# Reshaping an antibody against a HicA toxin

A loop glutamate, close to an arginine, puts opposite charges side by side on our target, a bacterial addiction module toxin of the HicA family. The binder facing it is an antibody Fv.

Target: MTRLRLVTYRELRKVAESCGFEWKRRQGSHNSFKNPEGRIIVIPDHGAQVIVRPLLRKILRDMGISVDEYHKILEKL

Starting design: VH: EVQLVQSGAEVKKPGESLKISCKGSGYNIDNGRMGWVRQMPGKGLEWMGDIYFFDSYITYSEKFKVQVTISADKSISTAYLQWSSLKASDTAMYYCARFPRFYLTGSDNDKEYWGQGTLVTVSS VL: DIVMTQTPLSLSVTPGQPASISCRSSQSVEKYLLFNSLHWYLQKPGQSPQLLIYKISDRASGVPDRFSGSGSGTDFTLKISRVEAEDVGVYYCSQALPGLRTFGQGTKVEIK

Structure prediction before any mutation:
């Protein structure tokens, strides 16, 4: 079982965009995205700081992506 | 071996309710979506909607959104398509299919599986 | 909704000859990195549909190399280099952007 790979805002935004999410708005550090299914995610932008594991798991669940799918997407970016 | 097995053919009258099923086996049901596709006699394929077992998220075609209900029982790997009141125009073949969420080339996640179809006939 | 338009709707082919089917989408289906969301299906007489080509040009498992897909943007083509008797049926193009899936009208392929 592969350990969950931690990423920054910029990297997770690329994953989200690959899954059909489009940026909608920013409020503070929080960036909201929506996909055509109507799913909404919020990703904090703290520059080079990685997104902590519990929050990353929540965002992946909200995207409707398994950890295995997430890792495969990362390998293609 | 992956199988999608659908419930048997149905002959119904207008106004009756109906719930048909699709049971998946041989793969991780959380991977991909279980969709429903209608084919009216002599016509093409129409996607009706699907359910993503991973988080139970349901998406409907706008055409079918108020006409049918999609549901699932994850404990028995089964998706359902349901009508509260059938019309003669619901006469069709109904397929279930497992669609990958993402078609990632060279992956088991890029495979589609289709059920055998359930023929529904609605007539007086 | 995205409309998928196939041409021709019917095709009669001499065995061993090539065949070509066009599919046009009302919007681009190449919006997102992982979604080259144009697929081709064959429904043989009396059978469920089967995936033939996915992501524009990738052949599904077990599909002979006489089938090829190409195209970009809104215009896509399925080619059969040499049509065989087992290739008869109805061919559908399909798009599958996240949360939305539509099919073309179908192209019936027969042997003459």
């Amino acid at each position: 079982m592969t350990r969950l790979r931690l990423v920054t805002y910029r990297e997770l935004r690329k994953v989200a965009e690959s899954c059909g999410f489009e940026w909608k708005r920013r409020q503070g550090s929080h960036n909201s995205f929506k996909n055509p299914e109507g799913r909404i995610i919020v990703i904090p932008d703290h520059g080079a700081q990685v997104i902590v594991r519990p929050l990353l798991r929540k965002i992946l669940r909200d995207m409707g992506i398994s950890v295995d799918e997430y890792h495969k997407i990362l390998e293609k970016l | 071996e992956v199988q999608l097995v659908q419930s048997g053919a149905e002959v119904k009258k207008p106004g009756e309710s109906l719930k048909i099923s699709c049971k998946g086996s041989g793969y991780n049901i959380d991977n991909g979506r279980m969709g429903w596709v209608r084919q009216m006699p002599g016509k093409g394929l129409e996607w009706m909607g699907d359910i993503y077992f991973f988080d139970s998220y349901i998406t409907y075609s706008e055409k079918f959104k108020v006409q049918v209900t999609i549901s699932a029982d994850k404990s028995i790997s089964t998706a359902y398509l349901q009508w509260s009141s059938l019309k003669a125009s619901d006469t069709a073949m109904y397929y279930c299919a497992r669609f990958p969420r993402f078609y990632l080339t060279g992956s088991d996640n890029d495979k589609e599986y289709w059920g055998q179809g359930t023929l529904v006939t609605v007539s007086s | 909704d995205i409309v998928m338009t196939q041409t021709p709707l019917s095709l009669s082919v001499t065995p061993g000859q090539p065949a070509s089917i066009s599919c046009r989408s009302s919007q681009s289906v190449e919006k997102y990195l992982l979604f080259n969301s144009l697929h081709w299906y064959l429904q043989k007489p009396g059978q469920s549909p089967q995936l033939l080509i996915y992501k524009i040009s990738d052949r599904a498992s077990g599909v002979p190399d006489r089938f090829s897909g190409s195209g970009s943007g809104t215009d896509f083509t399925l080619k059969i280099s040499r049509v065989e008797a087992e290739d008869v049926g109805v061919y559908y193009c399909s798009q599958a952007l996240p949360g939305l899936r539509t099919f073309g009208q179908g192209t019936k392929v027969e042997i003459k």

The structures here are computed, and every effect on binding is a prediction rather than a measurement. Antibody residues are marked VH or VL and numbered sequentially along each chain; unmarked residues are the target's. Each round mutates the best design so far, called the reference.

## Round 1: VH 28, VL 37

VH N28→D / VL S37→G changes two residues with no lasting target contact. The ranking holds level, so the reference stays. Neither replacement engages the target, although VL Y32 gains packing against E22, and VL P98 against P36.

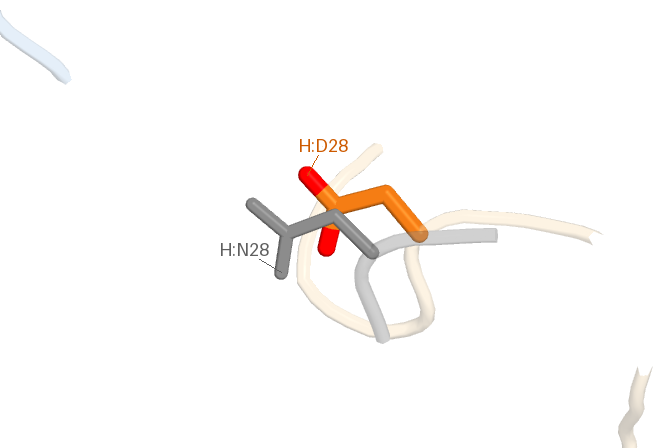
VH N28→D, with no target residue in range; close-ups show old side chains gray, new ones orange and target residues blue. The close-ups each come from a single predicted structure, whose polar contacts are dashed; only those that persist from model to model count as bonds in the text.

## Round 2: VH 33, 104, 109, VL 35

In VH R33→N / VH L104→Q / VH N109→D / VL F35→L, the old residues respectively pair with E37, lean on K72, graze K72, and cover S18 and C19. The variant ranks about the same and is set aside. VH D109 forms a salt bridge with K72, perhaps offsetting contacts lost at the other positions.

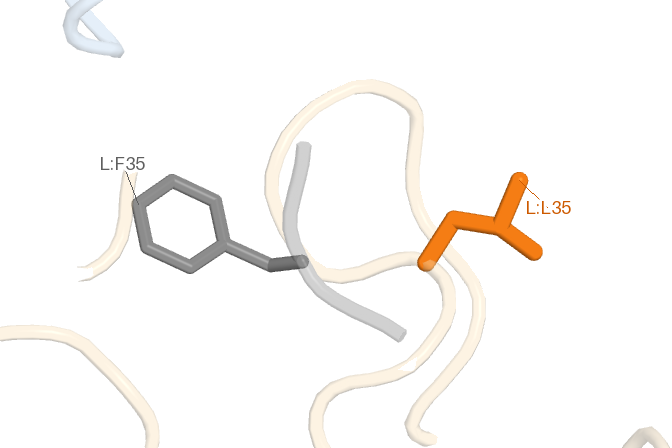
VL F35→L, with the old binder overlaid on the new pose and no target residue in range.

## Round 3: VH 33, 101

VH R33→Y / VH R101→W replaces both arginines paired with E37; the second also hydrogen-bonds to the M63 and G64 backbone. The design ranks lower. It has no reliable pose, so lost charge pairing and added bulk are only possible causes.

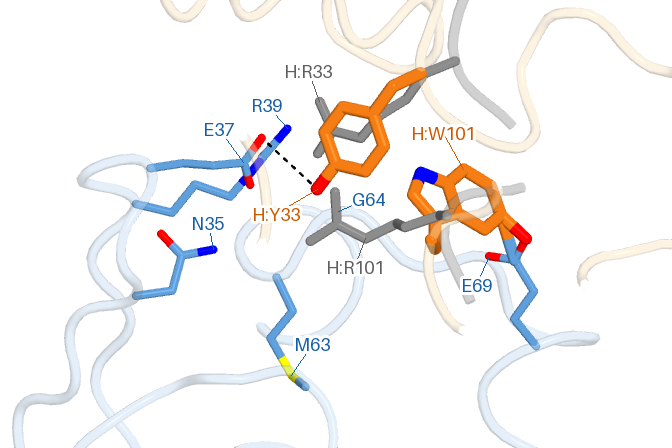
VH R33→Y / VH R101→W near E37, R39 and G64.

## Round 4: VH 101, VL 32

VH R101→E / VL Y32→Q reverses a charge beside E37 and removes a ring that touches G20 and hydrogen-bonds to E22. The modelled interaction gets weaker. The binder's placement is uncertain, and neither mutation can be blamed alone.

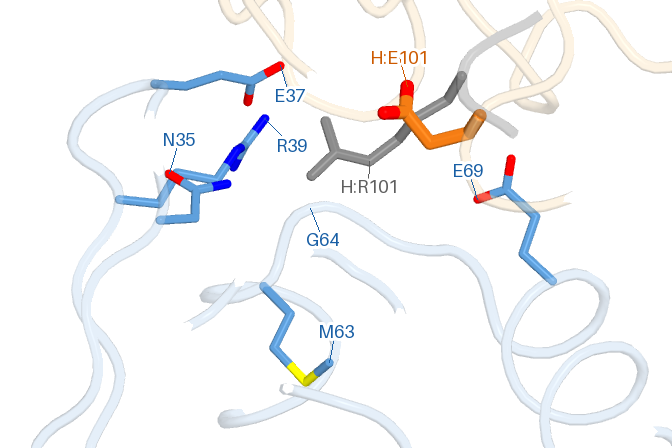
VH R101→E near E37, R39 and E69.

## Round 5: VH 57, 107

VH Y57→F / VH S107→D alters a tyrosine that lies against E37 and R39, bonding to the E37 backbone, and a serine without stable contacts. This ranks higher and becomes the reference.

VH F57 keeps the packing without the hydrogen bond, and VL L34 reaches K76. VH D107 has no firm partner here, though its charge may suit the helix carrying K72 and K76.

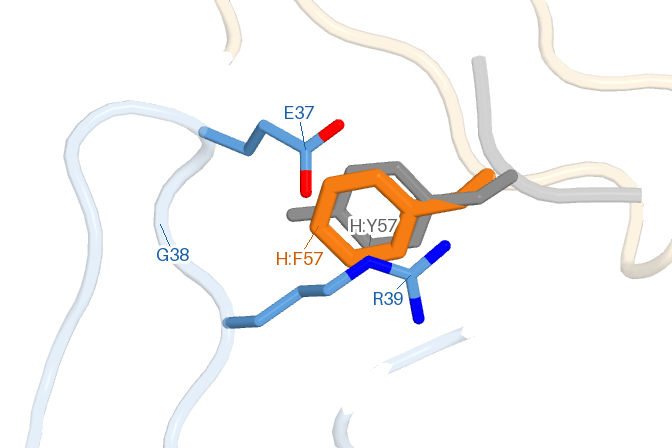
VH Y57→F beside E37, G38 and R39.

## Round 6: VH 57, VL 98

VH F57→R / VL P98→M replaces that ring and a proline skimming C19, G20, P36 and E37. With little change in rank, the reference stands. VH R57 restores the backbone bond but brings positive charge near R39, effects that may cancel. VL M98 rests on P36.

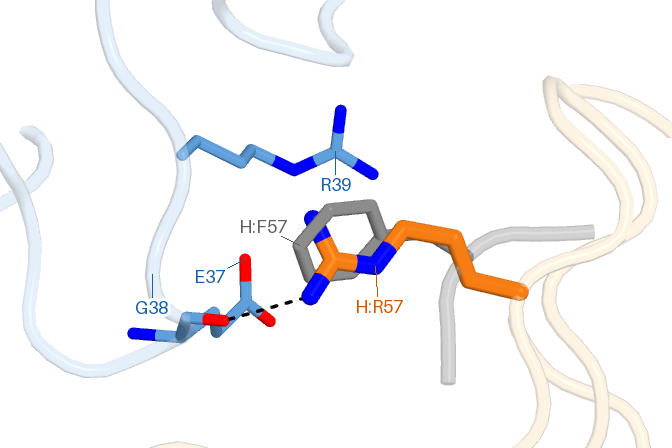
VH F57→R beside E37, G38 and R39.

## Round 7: VH 57, VL 32, 97, 98

VH F57→Y / VL Y32→F / VL L97→R / VL P98→L changes the rings facing E37 and E22, an unengaged leucine and the same proline. The result ranks lower. No dependable pose emerges to explain why.

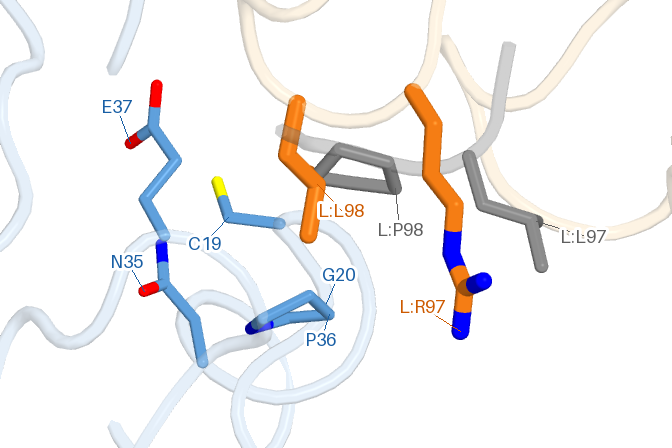
VL L97→R / VL P98→L near C19, P36 and E37.

## Round 8: VH 59, VL 99

VH T59→R / VL G99→F enlarges two residues that only brush E37. The modelled interaction weakens. Crowding is plausible, as is losing glycine's flexibility, but the pose is too uncertain to tell.

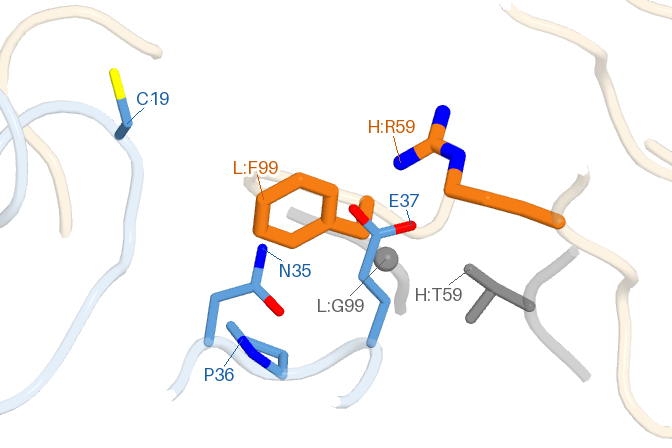
VH T59→R / VL G99→F near P36 and E37.

## Round 9: VH 102, VL 34

VH F102→L / VL L34→I changes a ring lying on C19, I65 and E69, and a leucine touching S18, I73 and K76. The variant ranks lower. VH L102 reaches only I73, and VL I34 only S18, suggesting that this patch needs shape and reach as well as hydrophobicity.

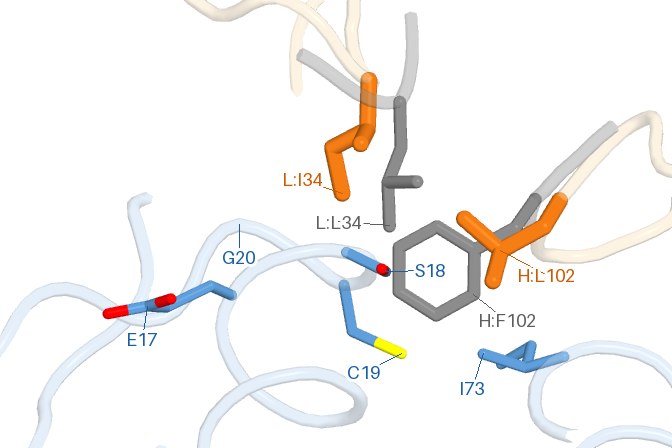
VH F102→L / VL L34→I near S18, C19 and I73, with the old binder overlaid on the new pose.

## Round 10: VH 54, 59, VL 35, 58

Next comes VH F54→I / VH T59→N / VL F35→Y / VL D58→N. In the reference, VH T59 grazes E37, VL F35 rests on C19, and the other two lack persistent contacts. The modelled interaction gets much stronger, and all four mutations carry forward.

VH I54 fits against G64 and S66, VH N59 hydrogen-bonds to E37, and VL Y35 bonds to the C19 backbone. VH N31 gains bonds to S66 and D68, while VH R33 loses its salt bridge. The new hydrogen bonds probably help, but no single mutation can take the credit.

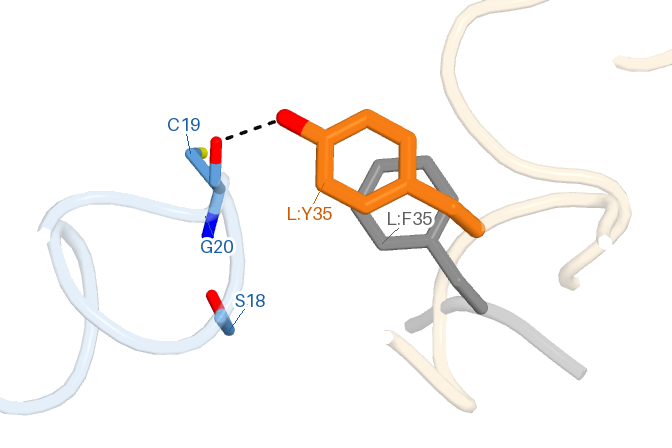
VL F35→Y beside S18, C19 and G20.

## Round 11: VH 55, 59

VH D55→Q / VH N59→R replaces a salt bridge partner of R39 and a hydrogen bond partner of E37. The design ranks far lower. VH Q55 lies against R61, and VH R59 pairs with E37 while VH Y52 loses hold of it. The new salt bridge apparently cannot repay those losses.

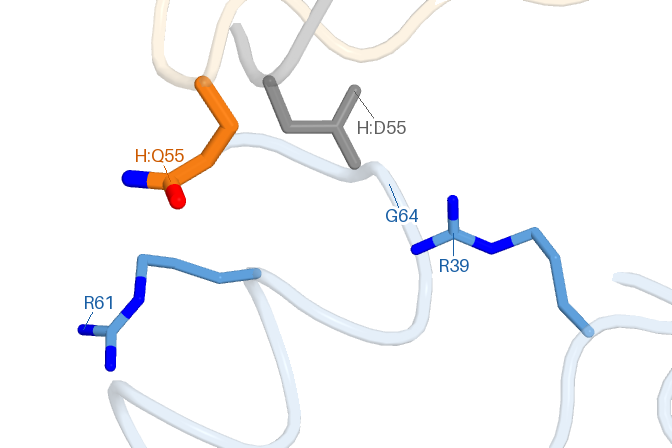
VH D55→Q near R39, R61 and G64.

## Round 12: VH 106, 111

VH G106→D / VH K111→R changes two CDR-H3 residues that have no regular contact with the target. It ranks higher, giving a new reference.

Neither replacement engages the target either. VH R101 gains a bond to the M63 backbone and loses a salt bridge with E69, while VL L34 meets I73. The benefit may be indirect, through loop shape.

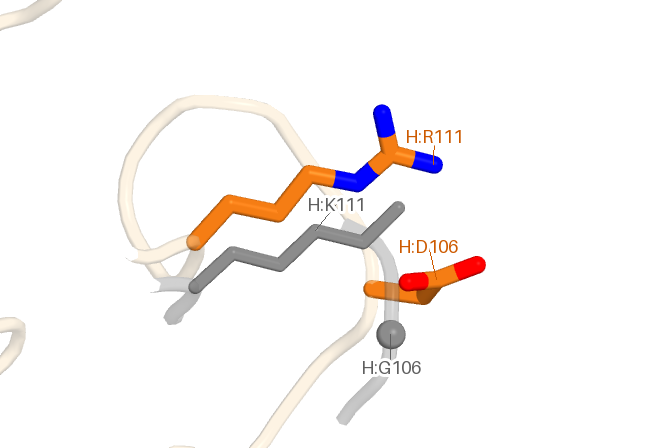
VH G106→D / VH K111→R, with no target residue in range.

## Round 13: VH 52, 101, 110, VL 34

In VH Y52→D / VH R101→Y / VH D110→E / VL L34→Q, the first two original residues hold E37, the third pairs with K72, and the last touches S18 and I73. The modelled interaction becomes much weaker. No trustworthy pose results; disturbing several patches together may be too much.

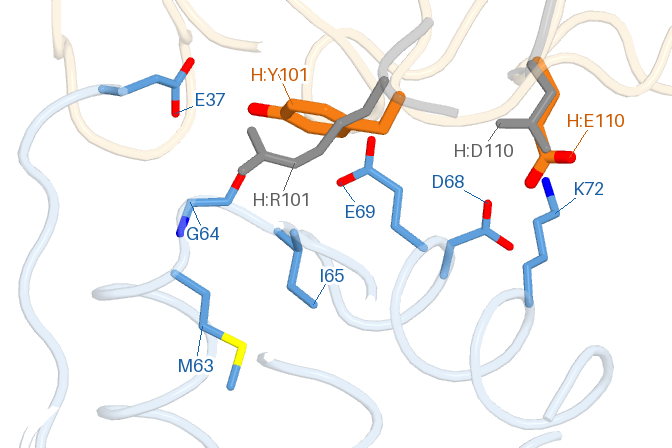
VH R101→Y / VH D110→E overlaid on the reference pose, near E37, E69 and K72.

## Round 14: VH 107, VL 35

VH D107→Q / VL Y35→L removes an aspartate that now pairs with K72, and the ring on C19. This ranks far lower. VH Q107 loses the pairing, and VL L35 merely skims the surface. Leucine there accompanies a level result in round 2, which hints that the charge matters, though the backgrounds differ.

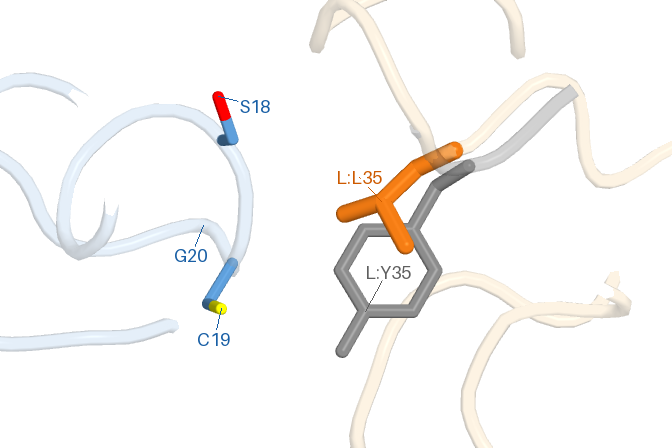
VL Y35→L beside S18, C19 and G20.

## Round 15: VH 101, 109

VH R101→Q / VH N109→D replaces the arginine contacting E37, M63, I65 and E69, and an asparagine grazing D68 and K72. A much weaker modelled interaction follows. The binder adopts a different pose, with VH Q101 at E22 and W23, so a local explanation is unsafe.

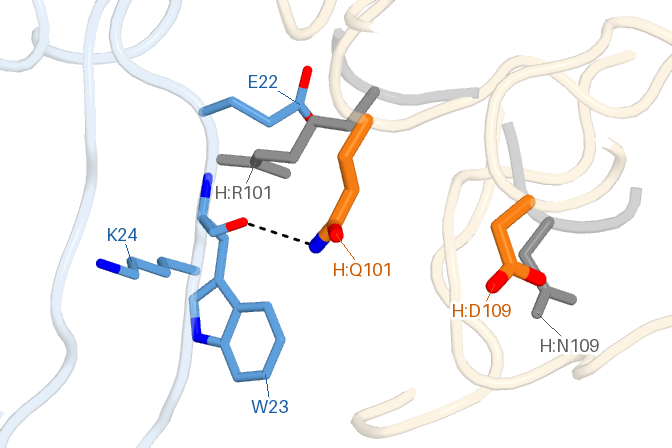
VH R101→Q / VH N109→D with E22, W23 and K24, the old binder overlaid on the new pose.

## Round 16: VH 101, VL 33

VH R101→E / VL L33→I changes the same arginine, which also sits near R39, and a leucine brushing S18 and L77. The pair ranks higher and joins the reference.

VL I33 settles on S18, VH R33 regains its salt bridge with E37, and VH Y52 meets R39. These gains may outweigh placing VH E101 near the like-charged E37. The same charge reversal is part of a loss in round 4, so context seems to matter.

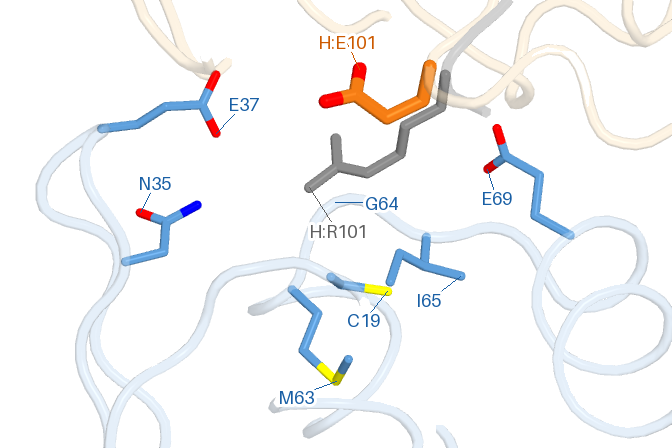
VH R101→E near E37, M63, I65 and E69.

## Round 17: VH 52, 104

VH Y52→L / VH L104→F swaps a tyrosine contacting E37, R39 and G64, and a leucine nestled among E69, K72, I73 and K76. The modelled interaction gets weaker. VH L52 keeps only G64, while VH F104 loses E69 and the bond from its own backbone to K76. Either change could be responsible.

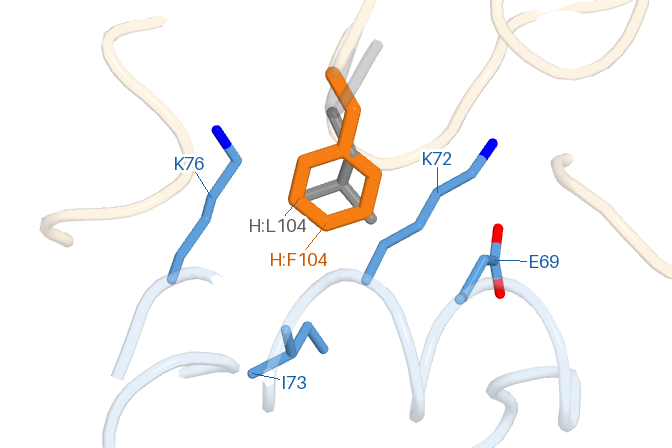
VH L104→F among E69, K72, I73 and K76.

## Round 18: VH 33, 104

VH R33→N / VH L104→D removes the arginine paired with E37 and makes that same leucine acidic. The variant ranks far lower, with no convincing pose. Round 2 tolerates VH N33 alongside VH Q104, so the charge near E69 may hurt, or VH R33 may matter more once VH R101 is gone.

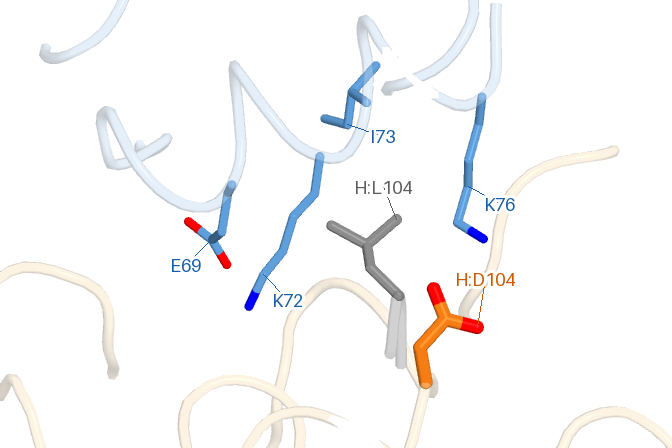
VH L104→D overlaid on the reference pose, among E69, K72, I73 and K76.

## What this target wants

The best design comes from round 16. It carries the mutations of rounds 5, 10, 12 and 16, ranks far higher than the start, and has a confidently predicted interface.

Final design: VH: EVQLVQSGAEVKKPGESLKISCKGSGYNIDNGRMGWVRQMPGKGLEWMGDIYFIDSFINYSEKFKVQVTISADKSISTAYLQWSSLKASDTAMYYCARFPEFYLTDDDNDREYWGQGTLVTVSS VL: DIVMTQTPLSLSVTPGQPASISCRSSQSVEKYILYNSLHWYLQKPGQSPQLLIYKISNRASGVPDRFSGSGSGTDFTLKISRVEAEDVGVYYCSQALPGLRTFGQGTKVEIK

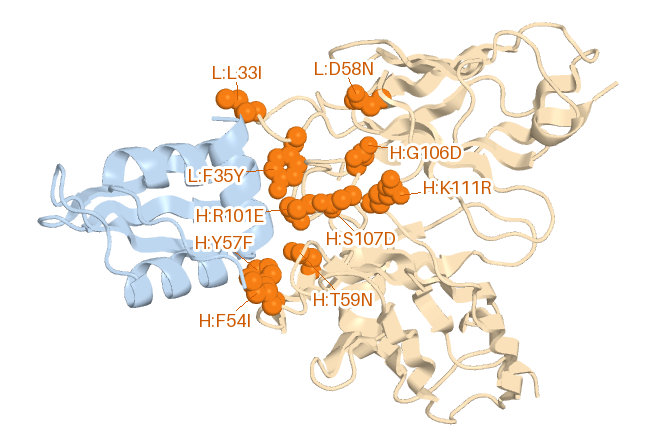
The final complex, with the target pale blue, the binder pale orange and changed side chains as orange spheres.

Around E37, the predictions favor a positive charge at VH R33 and hydrogen bond donors at VH Y52 and VH N59. Neighboring R39 takes an acid, VH D55, and a ring, VH F57. Nearby, VH I54 covers G64 and S66, and polar VH N31 bonds to S66 and D68.

On the helices, they favor well-fitted hydrophobic and aromatic side chains: VH F102, VH L104, VL I33, VL L34 and VL Y35 across S18, C19 and I73. The acids VH D107 and VH D110 pair with K72.

Since mutations always come in groups here, the warnings are tentative. The predictions disfavor arginine at VH 59, losing the rings at VH 52 or VH 102, and neutralizing the acids facing R39 and K72. VH 101 follows no simple charge rule and is best judged together with its neighbors.